The target was an addiction module antidote protein of the HigA family from Pseudomonadota, possibly a single domain of it. Such proteins are the antitoxins of bacterial toxin–antitoxin pairs. The site was a largely hydrophobic patch of helices and loops with acidic residues at its margins, and the binder was a 121-residue nanobody.

Target sequence: MSREVALVHPGEILLKDWLEPLGISQYALANAIGVPRRRINEIVRGQRAISADTATRLGAFFDVDAQGWLALQAWGIG

Starting nanobody: QVQLVESGGGLVQAGDSLRLSCAASGLDSSSYRMGWFRQAPGREREFVASISYSGTTYYGTDSVKGRFAISRDNAKNTMYLQMNSLKPEDTAVYYCAAWKESSSGELLVYWGQGTQVTVSS

A model of the two together, with the target as the first chain:
Amino acid sequence: MSREVALVHPGEILLKDWLEPLGISQYALANAIGVPRRRINEIVRGQRAISADTATRLGAFFDVDAQGWLALQAWGIG
Amino acid sequence: QVQLVESGGGLVQAGDSLRLSCAASGLDSSSYRMGWFRQAPGREREFVASISYSGTTYYGTDSVKGRFAISRDNAKNTMYLQMNSLKPEDTAVYYCAAWKESSSGELLVYWGQGTQVTVSS
């Protein structure tokens, strides 16, 4: 499928739609949810997929459905 | 319409404790997450802690974990930050924030005006 009709990479959504508006650094997010800082950085840069474990932790942190993160990733990987 | 008012800041000595409060009005409290951020002079704003309506907590750095405790009284629509074993590096303006996802999927964020915490050695 064309990326032009698909959602942006979930890492870009994480950075631009959640972290930046709240002023939460990648470092602070990684510490808060208990994952390595590199994992968050690689996700944001589009270099790492969001695993089920990471999606669950993000969902809990932001209080949103973890399936939303996984659904965005399915579109972005295509 | 939405107002967040911080209180409890002040000047204390290293090792002291301080409790910050954030009274919220104009919120449907069940749909908002709340948190504390801080900004020291010349530094970027830093995430300190957040708490969900159900009481799940997160902390932004190892330096505050175990020393700070965030809590929330949903009946009073008030959030607290208990700060123990304060250090000079905790000196900052502390901001209360509340946020939610709108029905269109956009992030809505509200900020208080801040309360100064100064920790002298």

All structures were computed, and every statement about binding rests on a prediction rather than a measurement. Residues are numbered sequentially along each chain, without an antibody numbering scheme.

In the starting model, the nanobody's framework and CDR3 surrounded target Leu22, while CDR3 also reached Trp18 and Pro21. Framework Phe47 and CDR2 met target Phe61, and CDR1 touched Asp63. Each round tested a nanobody mutation against the parent sequence, the best design up to that point.

## Round 1: position 58

With tyrosine 58 mutated to glutamate in CDR2, predicted binding came out far weaker than for the parent sequence. The tyrosine had rested against target Ala32, Ala60 and Phe61, and the variant could not be placed reliably. A charged carboxylate probably suited this nonpolar surface poorly.

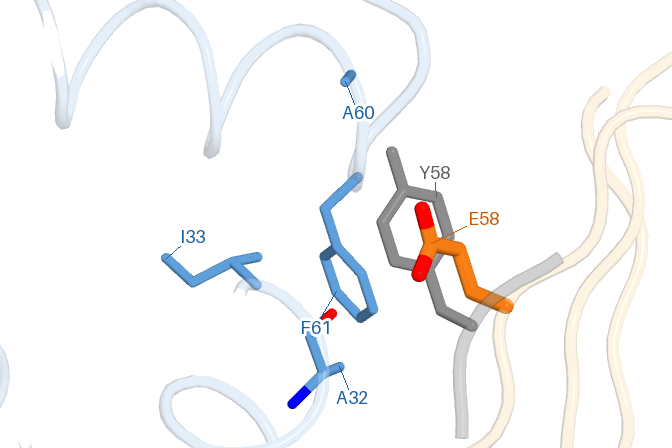
Tyrosine 58 (gray) to glutamate (orange), with target Ala32, Ile33, Ala60 and Phe61 in blue. Only one of the repeated predictions is pictured each time, with dashes for its possible hydrogen bonds; some don't hold up in repeat predictions, and the text doesn't count them.

## Round 2: position 33

As a result of mutating arginine 33 to glutamine in CDR1, much of the predicted affinity was lost. Arg33 had lain against target Asp63, whereas the variant had no dependable binding geometry. The shorter, neutral glutamine may have occupied space without matching arginine's interactions near this acidic residue.

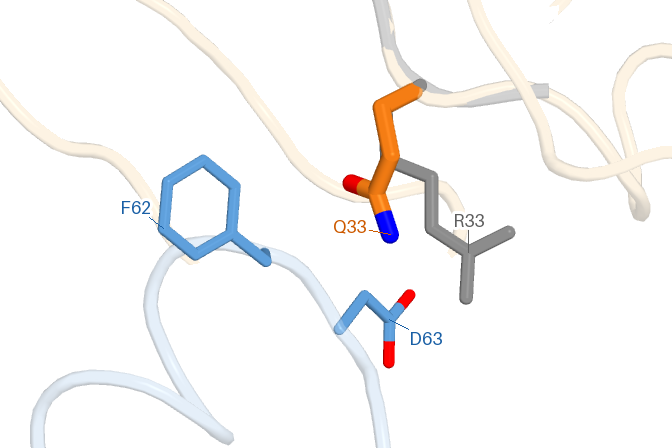
Arginine 33 to glutamine, overlaid on the parent's pose, with target Phe62 and Asp63.

## Round 3: position 107

Introducing leucine 107 to alanine in CDR3 was expected to make binding tighter. Leucine had touched target Trp18, Pro21 and Leu22. Alanine kept only Trp18 of these, but its backbone hydrogen-bonded to that of target Asp17. Nearby, the backbone of nanobody Gly105 gained a hydrogen bond to Trp18, and Glu106 came against Asp17. The smaller side chain apparently let the loop settle against the helix. Ala107 was carried forward.

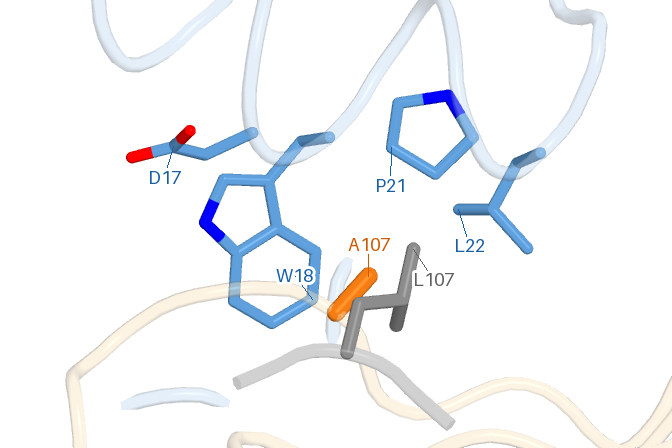
Leucine 107 to alanine, with target Asp17, Trp18, Pro21 and Leu22.

## Round 4: position 58

With the new parent sequence as the baseline, tyrosine 58 to isoleucine sharply lowered computed affinity. Isoleucine still reached target Phe61, but not Ala32 or Ala60. Nanobody Phe47 shifted from target Ile24 to Ala32, Arg33 left Phe61, and the Gly60 backbone lost its hydrogen bond to target Asn31, although Val109 gained contact with Pro21. Hydrophobicity alone seemed insufficient here, and the failure of glutamate too suggested a need for the broad aromatic ring.

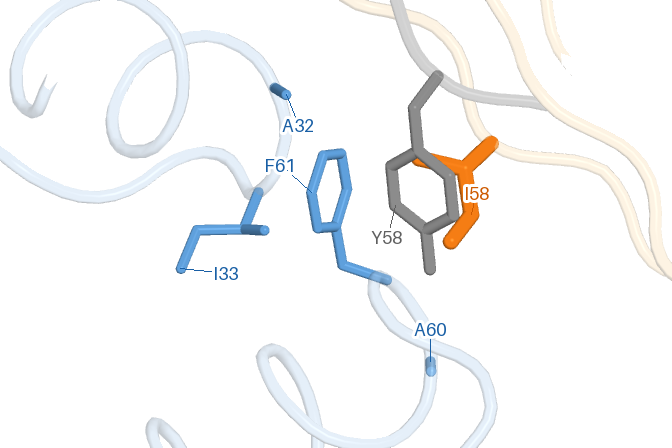
Tyrosine 58 to isoleucine, with target Ala32, Ile33, Ala60 and Phe61.

## Round 5: position 33

With arginine 33 changed to tyrosine, modelled binding was much weaker. In the current parent, Arg33 hydrogen-bonded to the backbone of target Ala60 and Phe61 and lay against Phe61 and Asp63. The variant's placement was uncertain. Like glutamine, tyrosine plausibly brought bulk without reproducing arginine's hydrogen bonding.

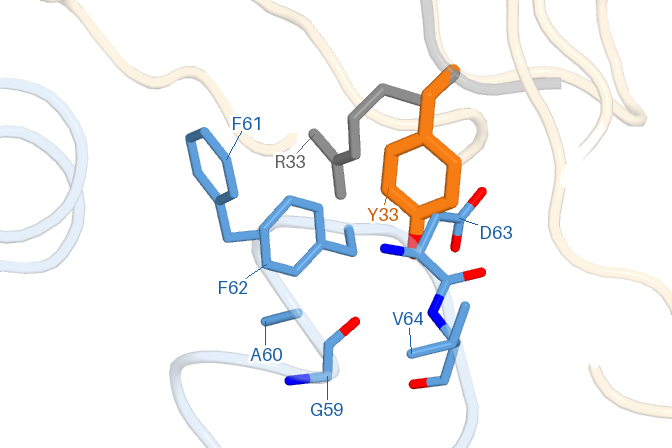
Arginine 33 to tyrosine, overlaid on the parent's pose, with target Gly59 through Val64.

## Round 6: position 104

After serine 104 to threonine in CDR3, predicted affinity was neither gained nor lost. Neither residue made lasting contact with the target, so the added methyl group presumably had nothing to engage. Ser104 stayed.

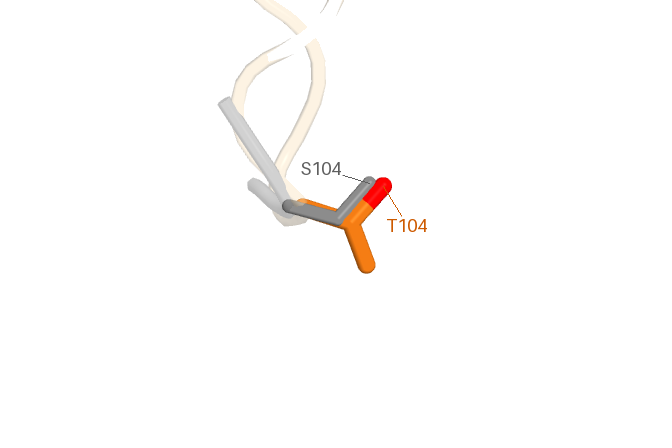
Serine 104 to threonine, with no target residue near enough to draw.

## Round 7: position 107

Adding alanine 107 to methionine was expected to weaken binding greatly. Methionine touched target Trp18 and Leu22, but the backbone hydrogen bond to Asp17 disappeared. So did the bond from nanobody Gly105 to Trp18 and the contact of Glu106 with Asp17. This resembled the leucine arrangement, supporting the inference that a large side chain held the loop away from the helix.

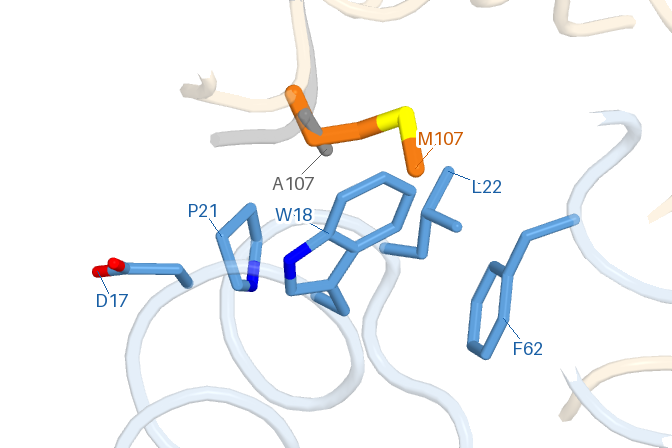
Alanine 107 to methionine, with target Asp17, Trp18, Pro21, Leu22 and Phe62.

## Round 8: position 101

Relative to the parent sequence, glutamate 101 to arginine in CDR3 kept computed affinity near baseline. Either side chain lay against target Trp18 and Val64, suggesting that charge mattered little here. Nanobody Arg33 gained a salt bridge with Asp63 but left Phe61, Val109 reached Pro21, and Gly105 lost its hydrogen bond to Trp18. These shifts may have offset one another, and Glu101 was retained.

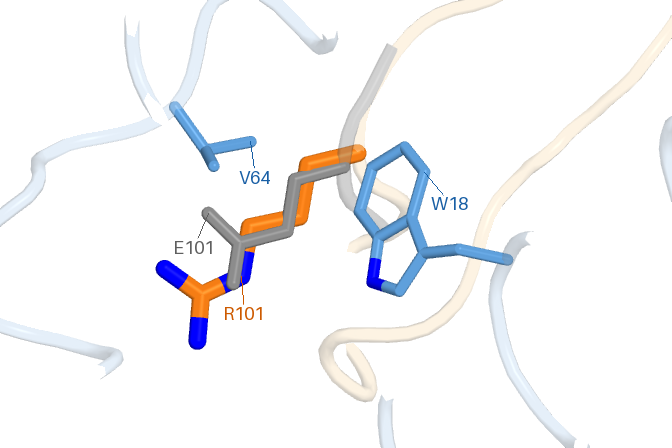
Glutamate 101 to arginine, with target Trp18 and Val64.

## Round 9: position 106

With glutamate 106 mutated to arginine in CDR3, predicted binding came out stronger. The glutamate had placed a negative charge close to target Asp17. Arginine maintained the contact without that repulsion, which likely explained the gain. Arg106 joined Ala107 in the parent sequence.

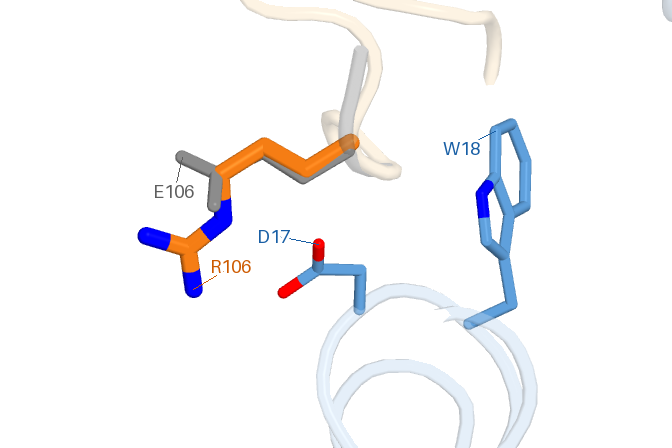
Glutamate 106 to arginine, with target Asp17 and Trp18.

## Round 10: position 99

Mutating tryptophan 99 to arginine in CDR3 resulted in a large loss of modelled affinity. The indole had rested on target Leu22, and no reliable complex emerged without it. A charged group was probably a poor partner for this hydrophobic side chain.

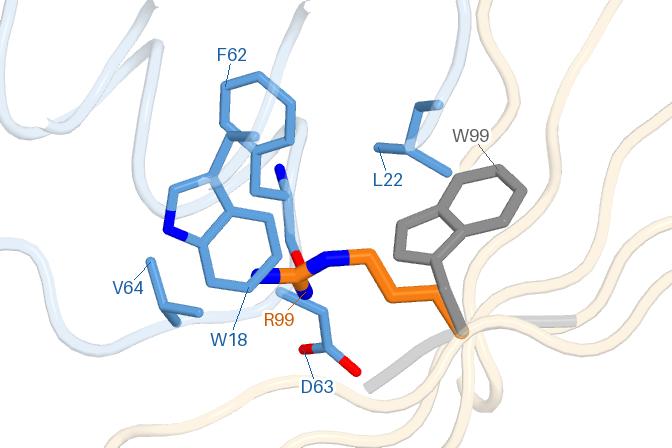
Tryptophan 99 to arginine, overlaid on the parent's pose, with target Trp18, Leu22, Phe62, Asp63 and Val64.

## Round 11: position 99

Introducing tryptophan 99 to lysine was expected to make binding far weaker. Again the variant had no well-defined position on the target. Lysine's flexible chain apparently could not replace the ring against target Leu22, although loss of the ring and addition of charge were never tested separately.

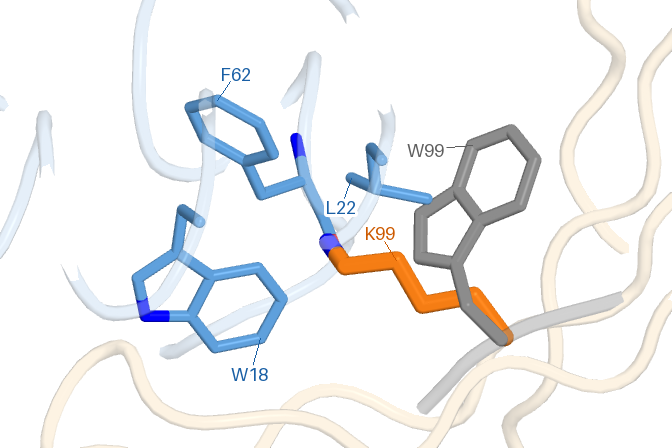
Tryptophan 99 to lysine, overlaid on the parent's pose, with target Trp18, Leu22 and Phe62.

## Round 12: position 31

Against the parent baseline, serine 31 to leucine in CDR1 left predicted affinity essentially unchanged. Neither side chain engaged the target consistently, so the extra hydrophobic surface seemed to go unused. Ser31 stayed.

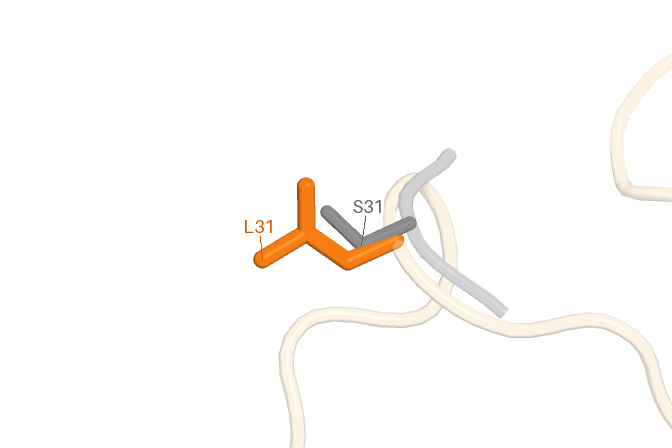
Serine 31 to leucine, with no target residue within drawing range.

## Round 13: position 106

With arginine 106 changed to histidine, computed binding was about equal to the parent's. Histidine preserved the contact with target Asp17. Because it is mostly neutral, a full positive charge appeared unnecessary. The parent kept Arg106.

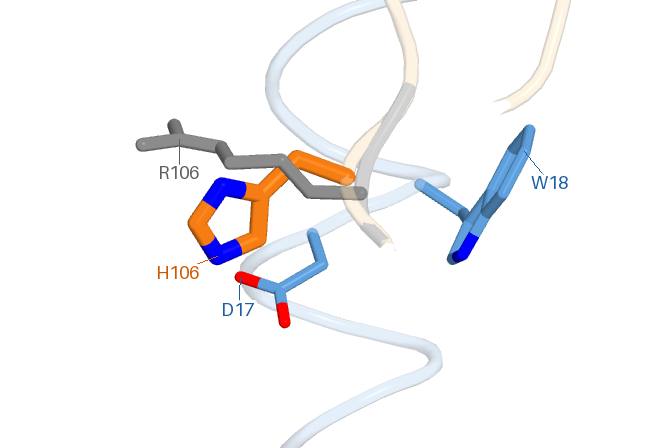
Arginine 106 to histidine, with target Asp17 and Trp18.

## Round 14: position 106

As a result of arginine 106 to leucine, predicted affinity fell. Leucine still touched target Asp17, while nanobody Arg33 lost contact with Phe61, a change with no obvious link to the mutation. Unlike arginine or histidine, leucine cannot hydrogen-bond to a carboxylate through its side chain, which may have accounted for the decline.

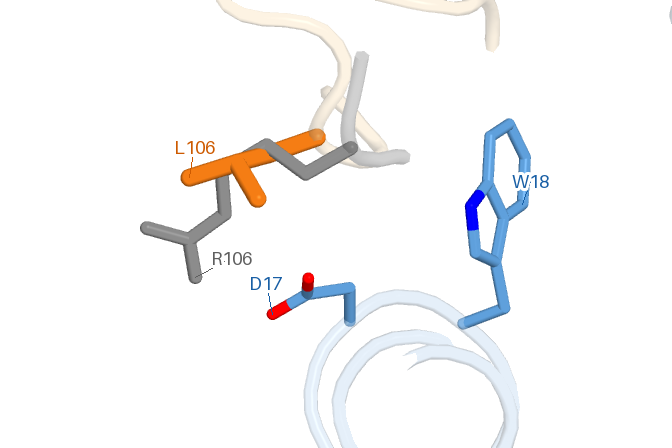
Arginine 106 to leucine, with target Asp17 and Trp18.

## Round 15: position 106

Adding arginine 106 to lysine was expected to make little difference to binding. Lysine remained against target Asp17, though nanobody Arg33 lost contact with Asp63. The series suggested that this position preferred a polar, non-acidic side chain. Arg106 was retained.

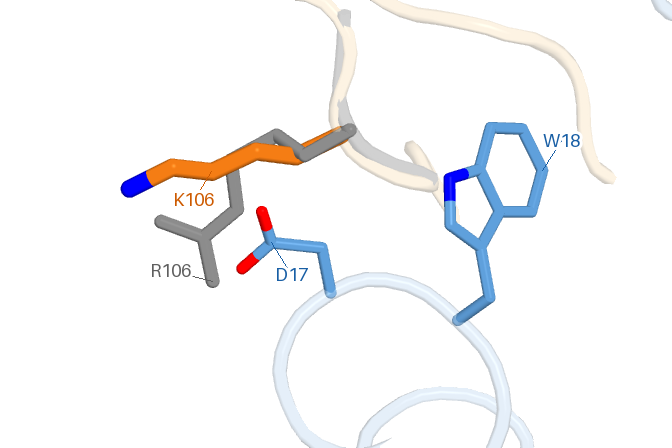
Arginine 106 to lysine, with target Asp17 and Trp18.

## Round 16: position 33

With the parent sequence as the baseline, arginine 33 to glycine raised predicted affinity. Glycine gave up the hydrogen bonds to target Ala60 and Phe61 and only grazed Asp63, and nanobody Glu101 left Val64. However, the backbone of nanobody Tyr53 gained a hydrogen bond to Asp63, and Trp99 gained one to the backbone of target Phe62. Removing the side chain may have let these neighbours approach, which glutamine and tyrosine, tested in earlier parents, presumably could not allow. Gly33 was kept.

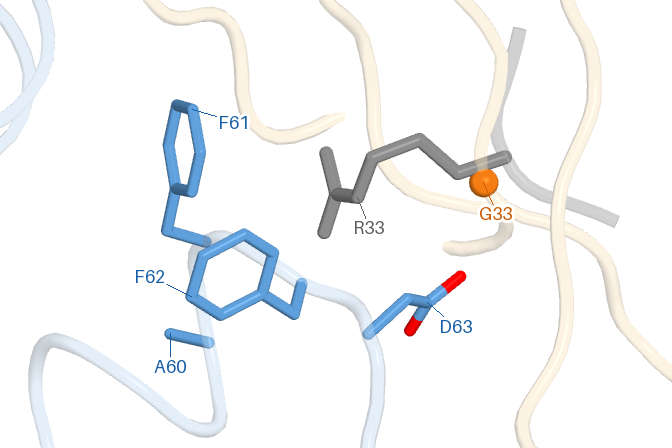
Arginine 33 to glycine, with target Ala60, Phe61, Phe62 and Asp63.

## Final design and interface preferences

The best design combined leucine 107 to alanine, glutamate 106 to arginine and arginine 33 to glycine. It was predicted to bind far better than the starting nanobody, with a confidently modelled interface in which Arg106 formed a salt bridge with target Asp17.

Final nanobody: QVQLVESGGGLVQAGDSLRLSCAASGLDSSSYGMGWFRQAPGREREFVASISYSGTTYYGTDSVKGRFAISRDNAKNTMYLQMNSLKPEDTAVYYCAAWKESSSGRALVYWGQGTQVTVSS

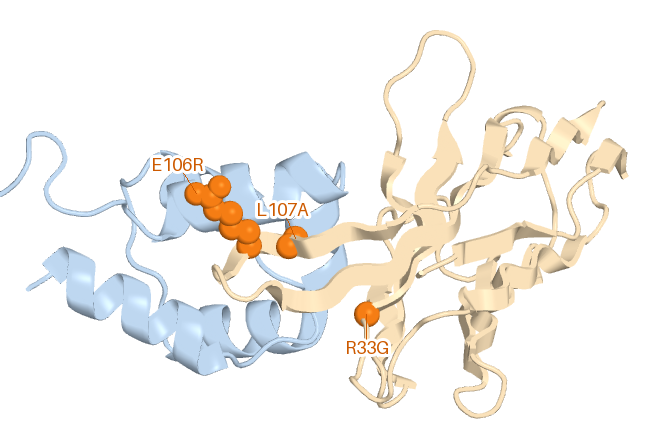
The final complex, with the target in pale blue, the nanobody in pale orange and mutated side chains as orange spheres.

The predictions favored aromatic nanobody residues on the hydrophobic patch: Tyr58 against target Ala32, Ala60 and Phe61, and Trp99 against Leu22. Nanobody Phe37, Phe47, Val109 and Trp111 completed this surface but were not varied. At the margins, the models favored making room for backbone hydrogen bonds, with alanine at nanobody position 107 beside target Asp17 and Trp18, and glycine at 33 near Asp63. Position 106 did best with arginine, lysine or histidine facing Asp17, while the mutations at 31, 101 and 104 changed little.

The predictions argued against glutamate or isoleucine at 58, basic residues at 99, bulky side chains at 107, glutamine or tyrosine at 33, and an acidic or purely nonpolar residue at 106.